# Reworking a helical minibinder against the quinol monooxygenase YgiN

The starting design was a 93-residue minibinder aimed at the quinol monooxygenase YgiN from Allokutzneria.

Target sequence: MILEVAEILVQPGEEEEFEAAYRVAVTHLLGSAGCHSARLTRGVENPSRFVLFVEWESVQAHTEGFRNSPAFTRWREGIGRFLVGTPRVEHFVPAGE

Starting binder: NKLLEEARELLREMEEGLDAVVERARRRLPEDVVLKAEQQAAALKEFGRVVVAAARRARGDESAFSERIRERLEFIRREWREFRRRYEELIRQ

A model of the two together, with the target as the first chain:
């Protein structure tokens, strides 16, 4: 299992609309082969900063499978307009319970 | 407001259609599939309402704001068509 951690900066004032759009668009992410779960969190200190946690079977399922798929196009169409800059994405392996 | 009326009409049509598809899914599909359909339908309704609220509160530059609302409406329309196609196909199976 690989945990994707994506920092997403959202246009100030559009956070609730982004959350609603995410709930529609996330079906494309969750439907991608090798995606096991997705959880969106919103910053308390900065409500325009979100962190998306996605469990993947492998890094390649995310970076090659999903990103090269029609699902990624639909995902970007749903949320892309809300973004400030490019999301910062990192991958982690479990290190402890 | 022409854009607001367009948004309201789409929302009304979509909400009625989503309810109809989910009701048919409850009769014919496994519970786990129905729960996913219900969640997706609720998300589409919520986003539609948010877009209508945004269109109603519109102020300022009409052309730029109108383009953003139309993009949101086009996204919703496409997602609704895909939802209907997917679940109606499963129901027919």
């Amino acid at each position: 299992m690989i945990l994707e951690v994506a920092e997403i900066l959202v246009q100030p004032g559009e956070e609730e609309e982004f959350e609603a759009a995410y709930r529609v668009a996330v079906t494309h992410l969750l439907g991608s082969a090798g995606c096991h779960s997705a959880r969106l969190t919103r910053g308390v200190e900065n409500p325009s900063r979100f962190v998306l946690f996605v469990e993947w079977e492998s890094v390649q399922a995310h970076t090659e499978g999903f990103r090269n798929s029609p699902a990624f196009t639909r995902w970007r169409e749903g949320i892309g307009r809300f973004l400030v800059g490019t999301p910062r994405v990192e991958h982690f392996v479990p290190a402890g319970e | 407001n022409k854009l607001l009326e367009e948004a309201r009409e789409l929302l009304r049509e979509m909400e009625e259609g989503l309810d109809a598809v989910v009701e048919r899914a409850r009769r014919r599909l496994p519970e786990d599939v129905v729960l996913k359909a219900e969640q997706q339908a609720a998300a589409l309704k919520e986003f539609g309402r948010v877009v209508v609220a945004a269109a109603r509160r519109a102020r300022g530059d009409e052309s730029a704001f109108s383009e953003r609302i139309r993009e949101r409406l086009e996204f919703i329309r496409r997602e609704w068509r895909e939802f209907r196609r997917r679940y109606e196909e499963l129901i027919r199976q």

The design laid its second and third helices against a largely helical face of the target. On helix 2, A43, L44 and F47 gathered around target V24, with F47 also covering target A20 and A21. Binder Q40 met target T27, V50 met target E17, and E46 formed a salt bridge with target R23.

On helix 3, F75 lay across target V24, E77 and G78. Binder R72 paired with target E14 and E17, R78 with target E77, and E79 with target R74, while E79 also hydrogen-bonded to target H28. Both R68 and R72 sat near the like charge of target R81.

All the structures and binding outcomes here came from computation, and none was measured. Each design was made from, and compared with, the best sequence up to that point, called the parent sequence.

## 1. R72→Q/F75→Y

For the R72→Q/F75→Y variant, the predicted verdict was an improved binder. Q72 gave up the salt bridges to target E14 and E17, but could rest against target R81 without repelling it. Y75 left target V24, stayed on target E77 and G78, and hydrogen-bonded to the backbone of target R74. Either charge relief or the new bond could have helped, since the mutations came together. Both were carried forward.

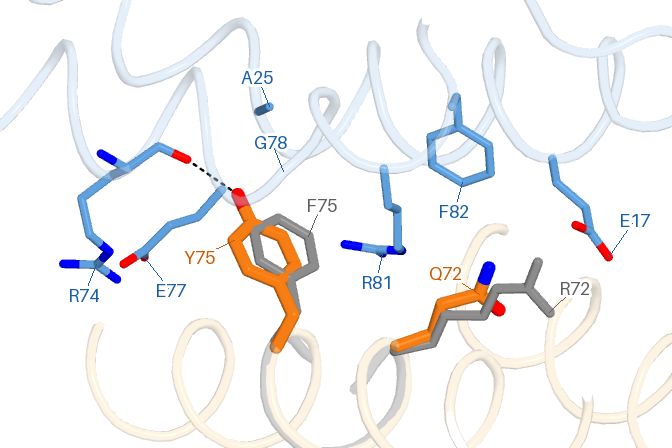
R72→Q/F75→Y near target E17, R74, E77, G78 and R81, with old side chains in gray, new ones in orange and target residues in blue. Each close-up shows one of several predicted models, with close polar atoms joined by dashes; some don't hold up in repeat predictions, and the text doesn't count them.

## 2. L44→K

When L44→K was introduced, predicted binding became far looser. The leucine on helix 2 had rested on target V24, and with lysine the binder could no longer be placed reliably. A charge beside that nonpolar side chain probably lost water without finding a partner. L44 stayed.

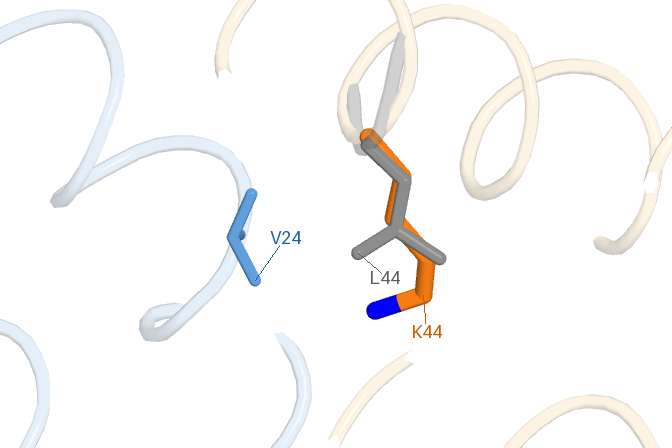
L44→K beside target V24, with the variant laid onto the parent's pose.

## 3. F47→Y

As far as predicted binding went, F47→Y was beneficial. The ring still covered target A20, A21 and V24, and on helix 3, Q72 gained a hydrogen bond to target E17. The added hydroxyl had no evident partner, so the benefit may have come from a small adjustment in how the helices sat. This became the parent sequence.

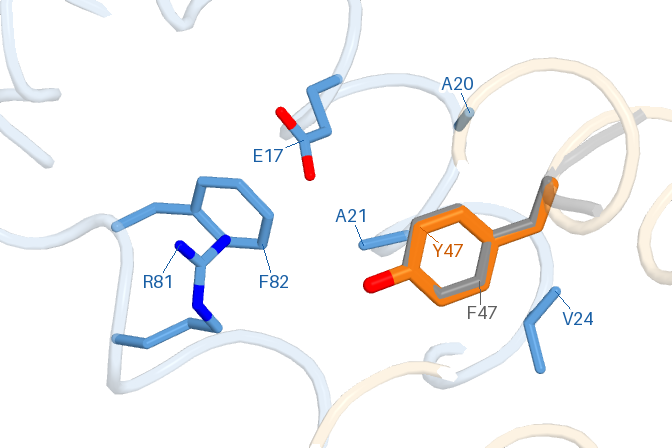
F47→Y among target E17, A20, A21 and V24.

## 4. Y47→L

The Y47→L variant came out as an impaired binder in the prediction. Leucine reached the same target residues, A20, A21 and V24, but the bond from binder Q72 to target E17 disappeared. Alanines leave a shallow surface, which a broad ring probably covers better than a shorter, branched side chain. Y47 was retained.

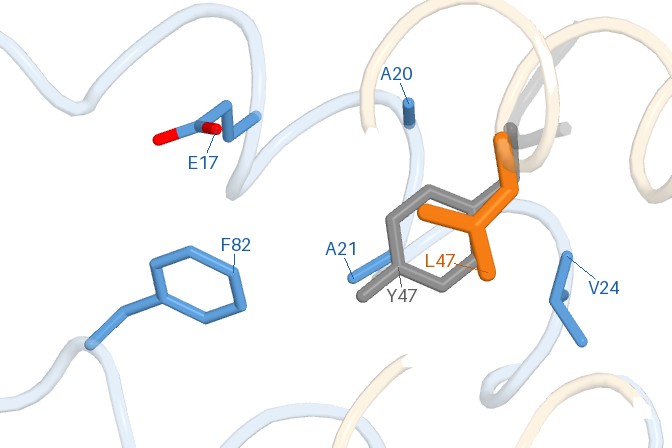
Y47→L facing target A20, A21 and V24.

## 5. Y75→L/R78→E

Introducing Y75→L/R78→E gave much looser predicted binding, and no dependable bound structure emerged. Leucine could not make the tyrosine's hydrogen bond to the backbone of target R74, and E78 put a negative charge where arginine had paired with target E77. Repulsion is a plausible cause, but the two effects could not be separated. Neither mutation was kept.

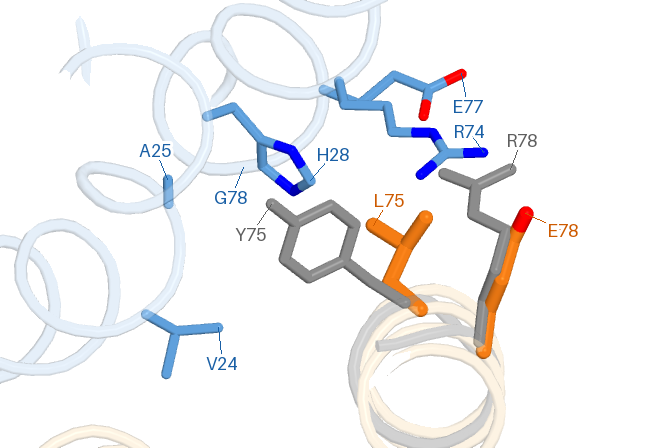
Y75→L/R78→E near target R74, E77 and G78, with the variant laid onto the parent's pose.

## 6. V50→M

For modelled binding, V50→M was neutral. Valine had touched target E17 and A20, whereas the longer methionine lay along target E16 and E17. Binder Y47 also gained a hydrogen bond to target R81. The exchange of contacts apparently brought no net benefit, and the parent sequence stood.

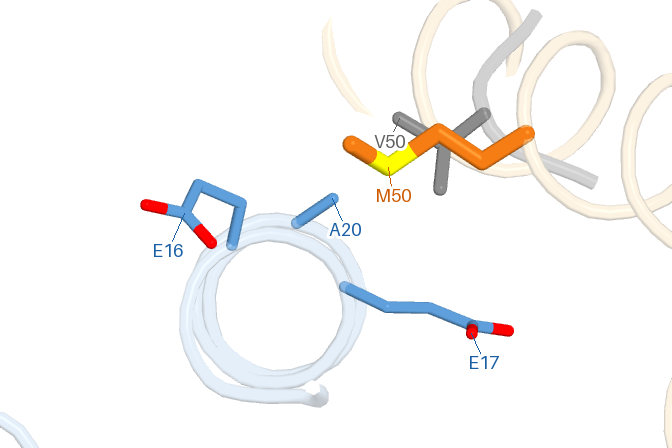
V50→M alongside target E16, E17 and A20.

## 7. Y75→E

The computed verdict on Y75→E was an equivalent binder. Glutamate lost the bond to the backbone of target R74 and the contact with target G78, but still touched target E77 and formed a salt bridge with target R81. Binder Y47 also bonded to that arginine, while V50 left target A20. The new polar contacts may have offset the losses, so a ring was not essential here. Y75 remained.

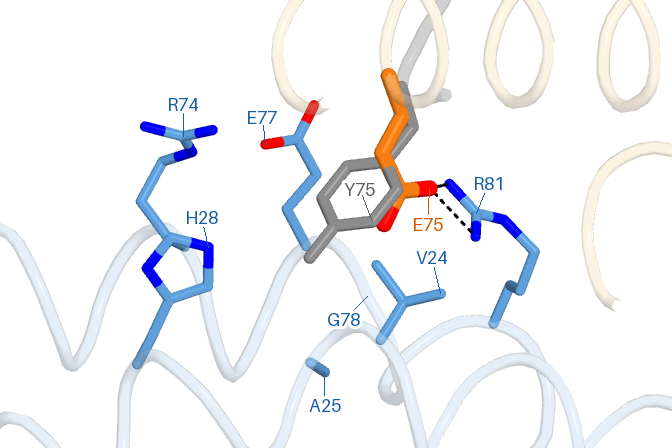
Y75→E among target R74, E77, G78 and R81.

## 8. V50→P

With V50→P, predicted binding held steady. Proline had no persistent contact with the target, and the binder shifted: A43 left target R23 and V24, and E46 left target A20. Meanwhile, binder K36 reached target G31 and bonded to its backbone, and R68 settled against target E17. Proline usually disturbs a helix, but these new contacts may have compensated. It was not adopted.

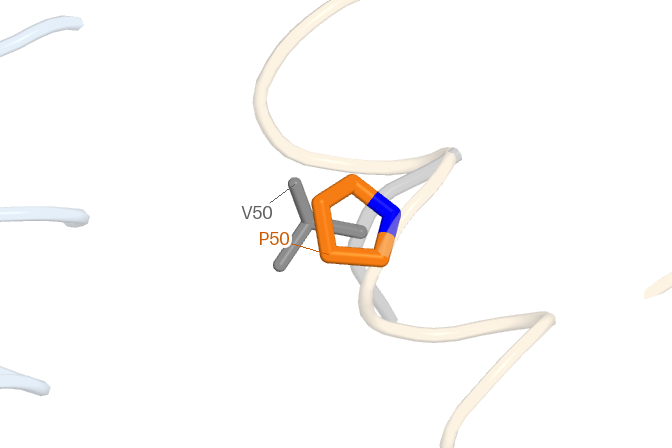
V50→P, with the parent binder laid onto the new pose and no target residue close enough to draw.

## 9. R68→Y/Q72→K

In the prediction, R68→Y/Q72→K was strongly detrimental. Y68 still touched target R81 but lost the arginine's salt bridges to target E14 and E17. K72 replaced the glutamine's hydrogen bond to target E17 with a salt bridge and no longer rested on target R81. Binder V50 also left target A20. Losing the pairing with target E14, or restoring positive charge near target R81, could each have contributed. Both mutations were dropped.

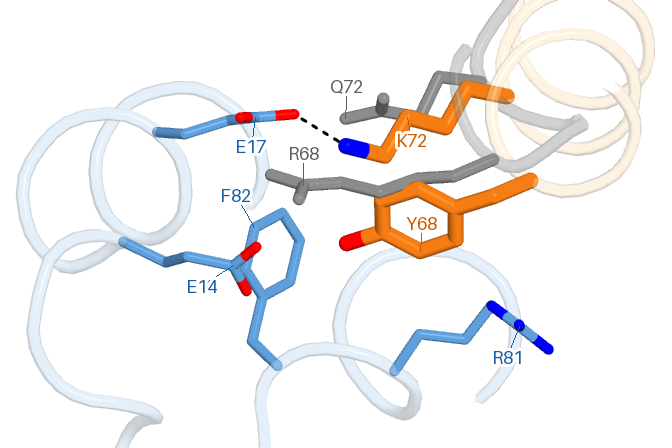
R68→Y/Q72→K near target E14, E17 and R81.

## 10. E79→D

E79→D was predicted to give a severely impaired binder. The helix 3 glutamate had leaned on target V24 and H28 and hydrogen-bonded to the histidine. With aspartate, the complex could not be modelled with confidence. The charge was unchanged and the side chain just one methylene shorter, which suggests that reach mattered. E79 was kept.

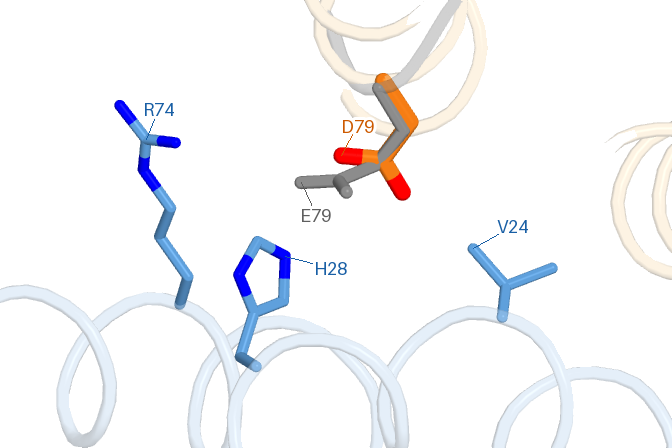
E79→D near target V24, H28 and R74, with the variant laid onto the parent's pose.

## 11. E46→Y/Y47→F

Once E46→Y/Y47→F went in, modelled binding loosened. Y46 lay against target A20 and R23 but lacked the glutamate's salt bridge to the arginine. F47 kept its contacts with target A20, A21 and V24. Binder Q72 lost its bond to target E17, which gained a salt bridge from binder R57. Because Y47→F reversed the gain of design 3, it might explain the decline alone, leaving the effect of Y46 uncertain. The parent sequence was unchanged.

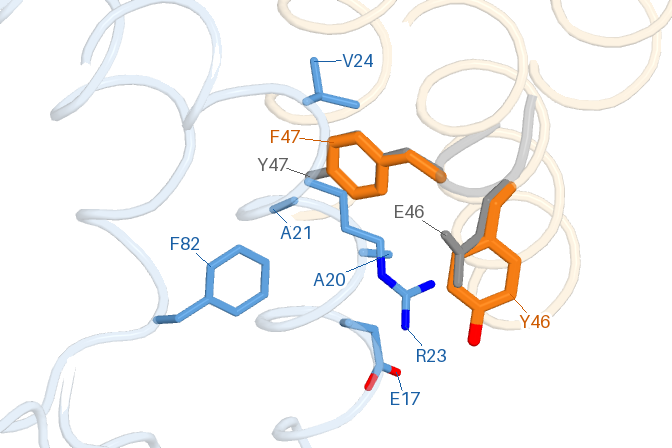
E46→Y/Y47→F over target A20, A21, R23 and V24.

## 12. Y47→R

As for predicted binding, Y47→R was highly detrimental, and the binder's position became uncertain. Tyrosine had covered target A20, A21 and V24, none of which has a side chain able to pair with a charge. Burying arginine there was probably too costly, and Y47 stayed.

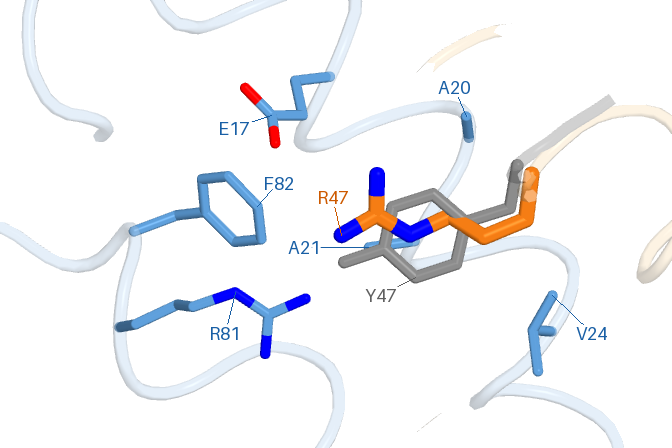
Y47→R near target A20, A21, V24 and R81.

## 13. V50→N

The prediction for V50→N was a greatly impaired binder. Asparagine only grazed target E17 and A20, where valine had sat. Binder Y47 lost target A20, and Y75 moved onto target V24, giving up its bond to the backbone of target R74. Lost contact at position 50 hardly explains this, since proline had been tolerated. The polar amide may have unsettled its neighbors without the compensation seen with proline. V50 was retained.

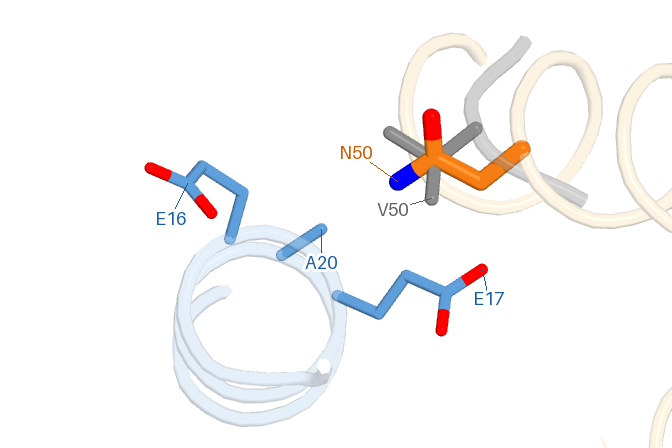
V50→N beside target E16, E17 and A20.

## 14. G17→A

Introducing G17→A tightened predicted binding. This position on the binder's first helix made no lasting target contact as either residue. Elsewhere, binder Q72 came to rest on target F82, while E46 lost its contact with target A20 and its salt bridge to target R23. These changes do not clearly explain the gain. Alanine favors helices more than glycine does, so it may have steadied the binder's fold. This became the parent sequence.

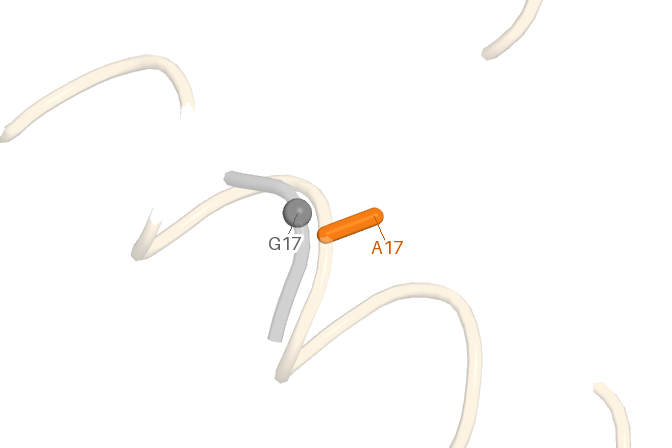
G17→A in the binder, with no target residue close enough to draw.

## 15. Y47→E

By the computed outcome, Y47→E was very detrimental, leaving no trustworthy docked arrangement. It replaced the ring over target A20, A21 and V24 with a carboxylate. Since arginine had also fared badly, the patch seemed to resist charge of either sign. The tyrosine was kept.

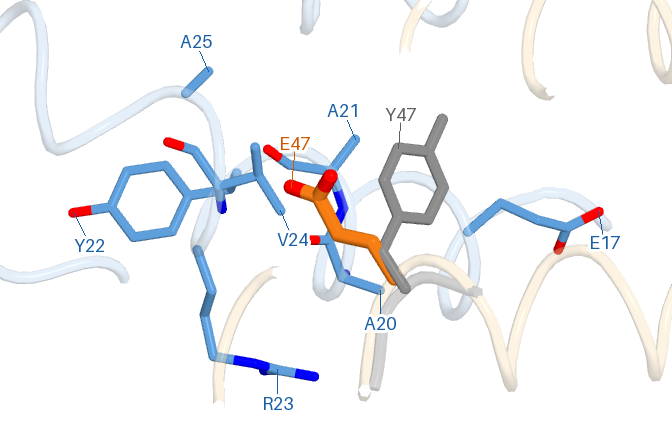
Y47→E near target A20, A21 and V24, with the variant laid onto the parent's pose.

## 16. A43→F

The modelled verdict on A43→F was a badly impaired binder. The helix 2 alanine had fitted against target R23 and V24, whereas phenylalanine touched only the arginine. The ring was probably too bulky for such a close approach between helices. A43 remained.

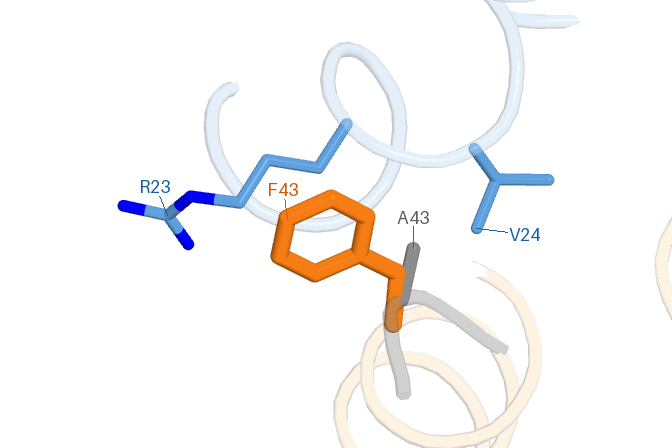
A43→F against target R23 and V24.

## 17. L44→S

With L44→S in place, binding was predicted to loosen. Serine scarcely reached target V24. Binder R68 lost a hydrogen bond that it made to the backbone of target R81 in the parent sequence, although E79 gained a salt bridge to target R74. Together with the lysine result, this suggested that position 44 needed nonpolar bulk. L44 was retained.

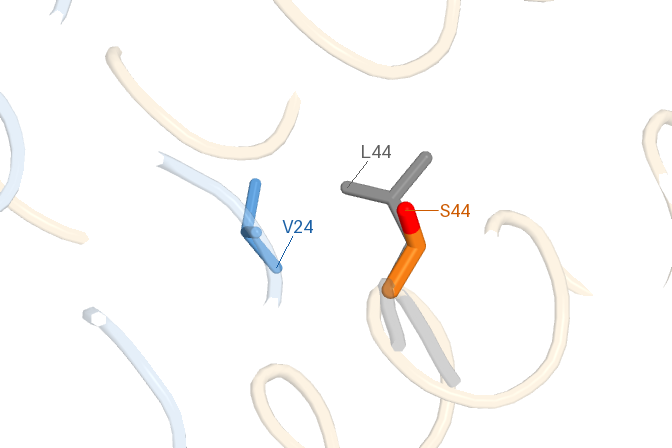
L44→S opposite target V24.

## 18. V50→L

Where predicted binding was concerned, V50→L was detrimental. Leucine only brushed target E16, E17 and A20. Binder E46 regained its contacts with target A20 and R23, and E79 paired with target R74. However, R68 and E71 on helix 3 lost their polar links to target R81, and Q72 left target F82. Size alone is an unlikely cause, as methionine had been tolerated in an earlier parent. Leucine's shape may have shifted the binder at the expense of helix 3. Valine stayed.

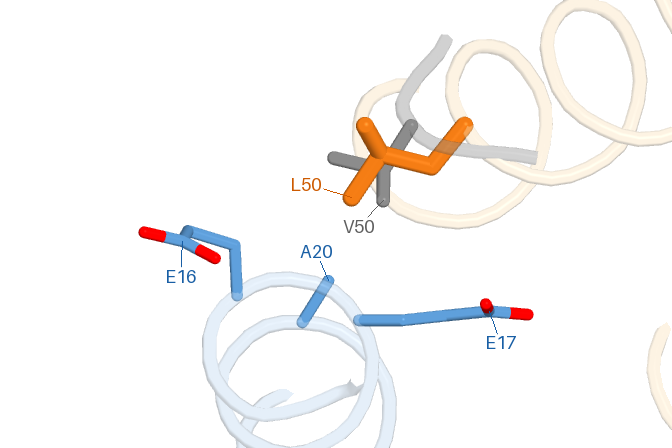
V50→L next to target E16, E17 and A20.

## The best design and what this target wants

The best sequence was design 14, carrying G17→A/F47→Y/R72→Q/F75→Y. It was predicted to bind far better than the starting design, with a confidently modelled interface.

Final binder: NKLLEEARELLREMEEALDAVVERARRRLPEDVVLKAEQQAAALKEYGRVVVAAARRARGDESAFSERIREQLEYIRREWREFRRRYEELIRQ

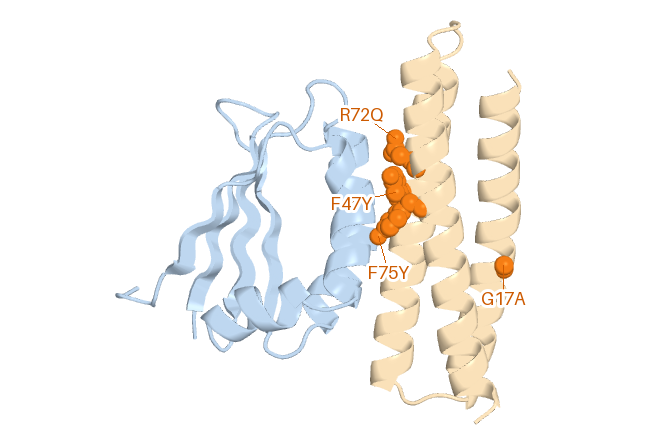
The final complex, with the target in pale blue, the binder in pale orange and the side chains that differ from the start as orange spheres.

On helix 2, the predictions favor nonpolar cover for target A20, A21 and V24. That means a small residue at binder position 43, leucine at 44 and an aromatic ring at 47, preferably tyrosine. Position 50 is less easily read: nothing tried beat valine, methionine and proline matched it, and leucine and especially asparagine fell short.

On helix 3, they favor polar side chains of the right reach. The best design used E79 to bond to target H28, R78 to pair with target E77, and R68 to pair with target E14 and bond to the backbone of target R81. Binder E71 formed a salt bridge with that arginine, and uncharged Q72 rested against target R81 and F82. Y75 bonded to the backbone of target R74, though glutamate served about as well. The preferences at 68, 72 and 78 are tentative, because those positions changed only in double mutants.

Away from the interface, the predictions favor alanine over glycine at binder position 17. Above all, they argue against charge at 44 or 47, bulk at 43 and a shortened acid at 79.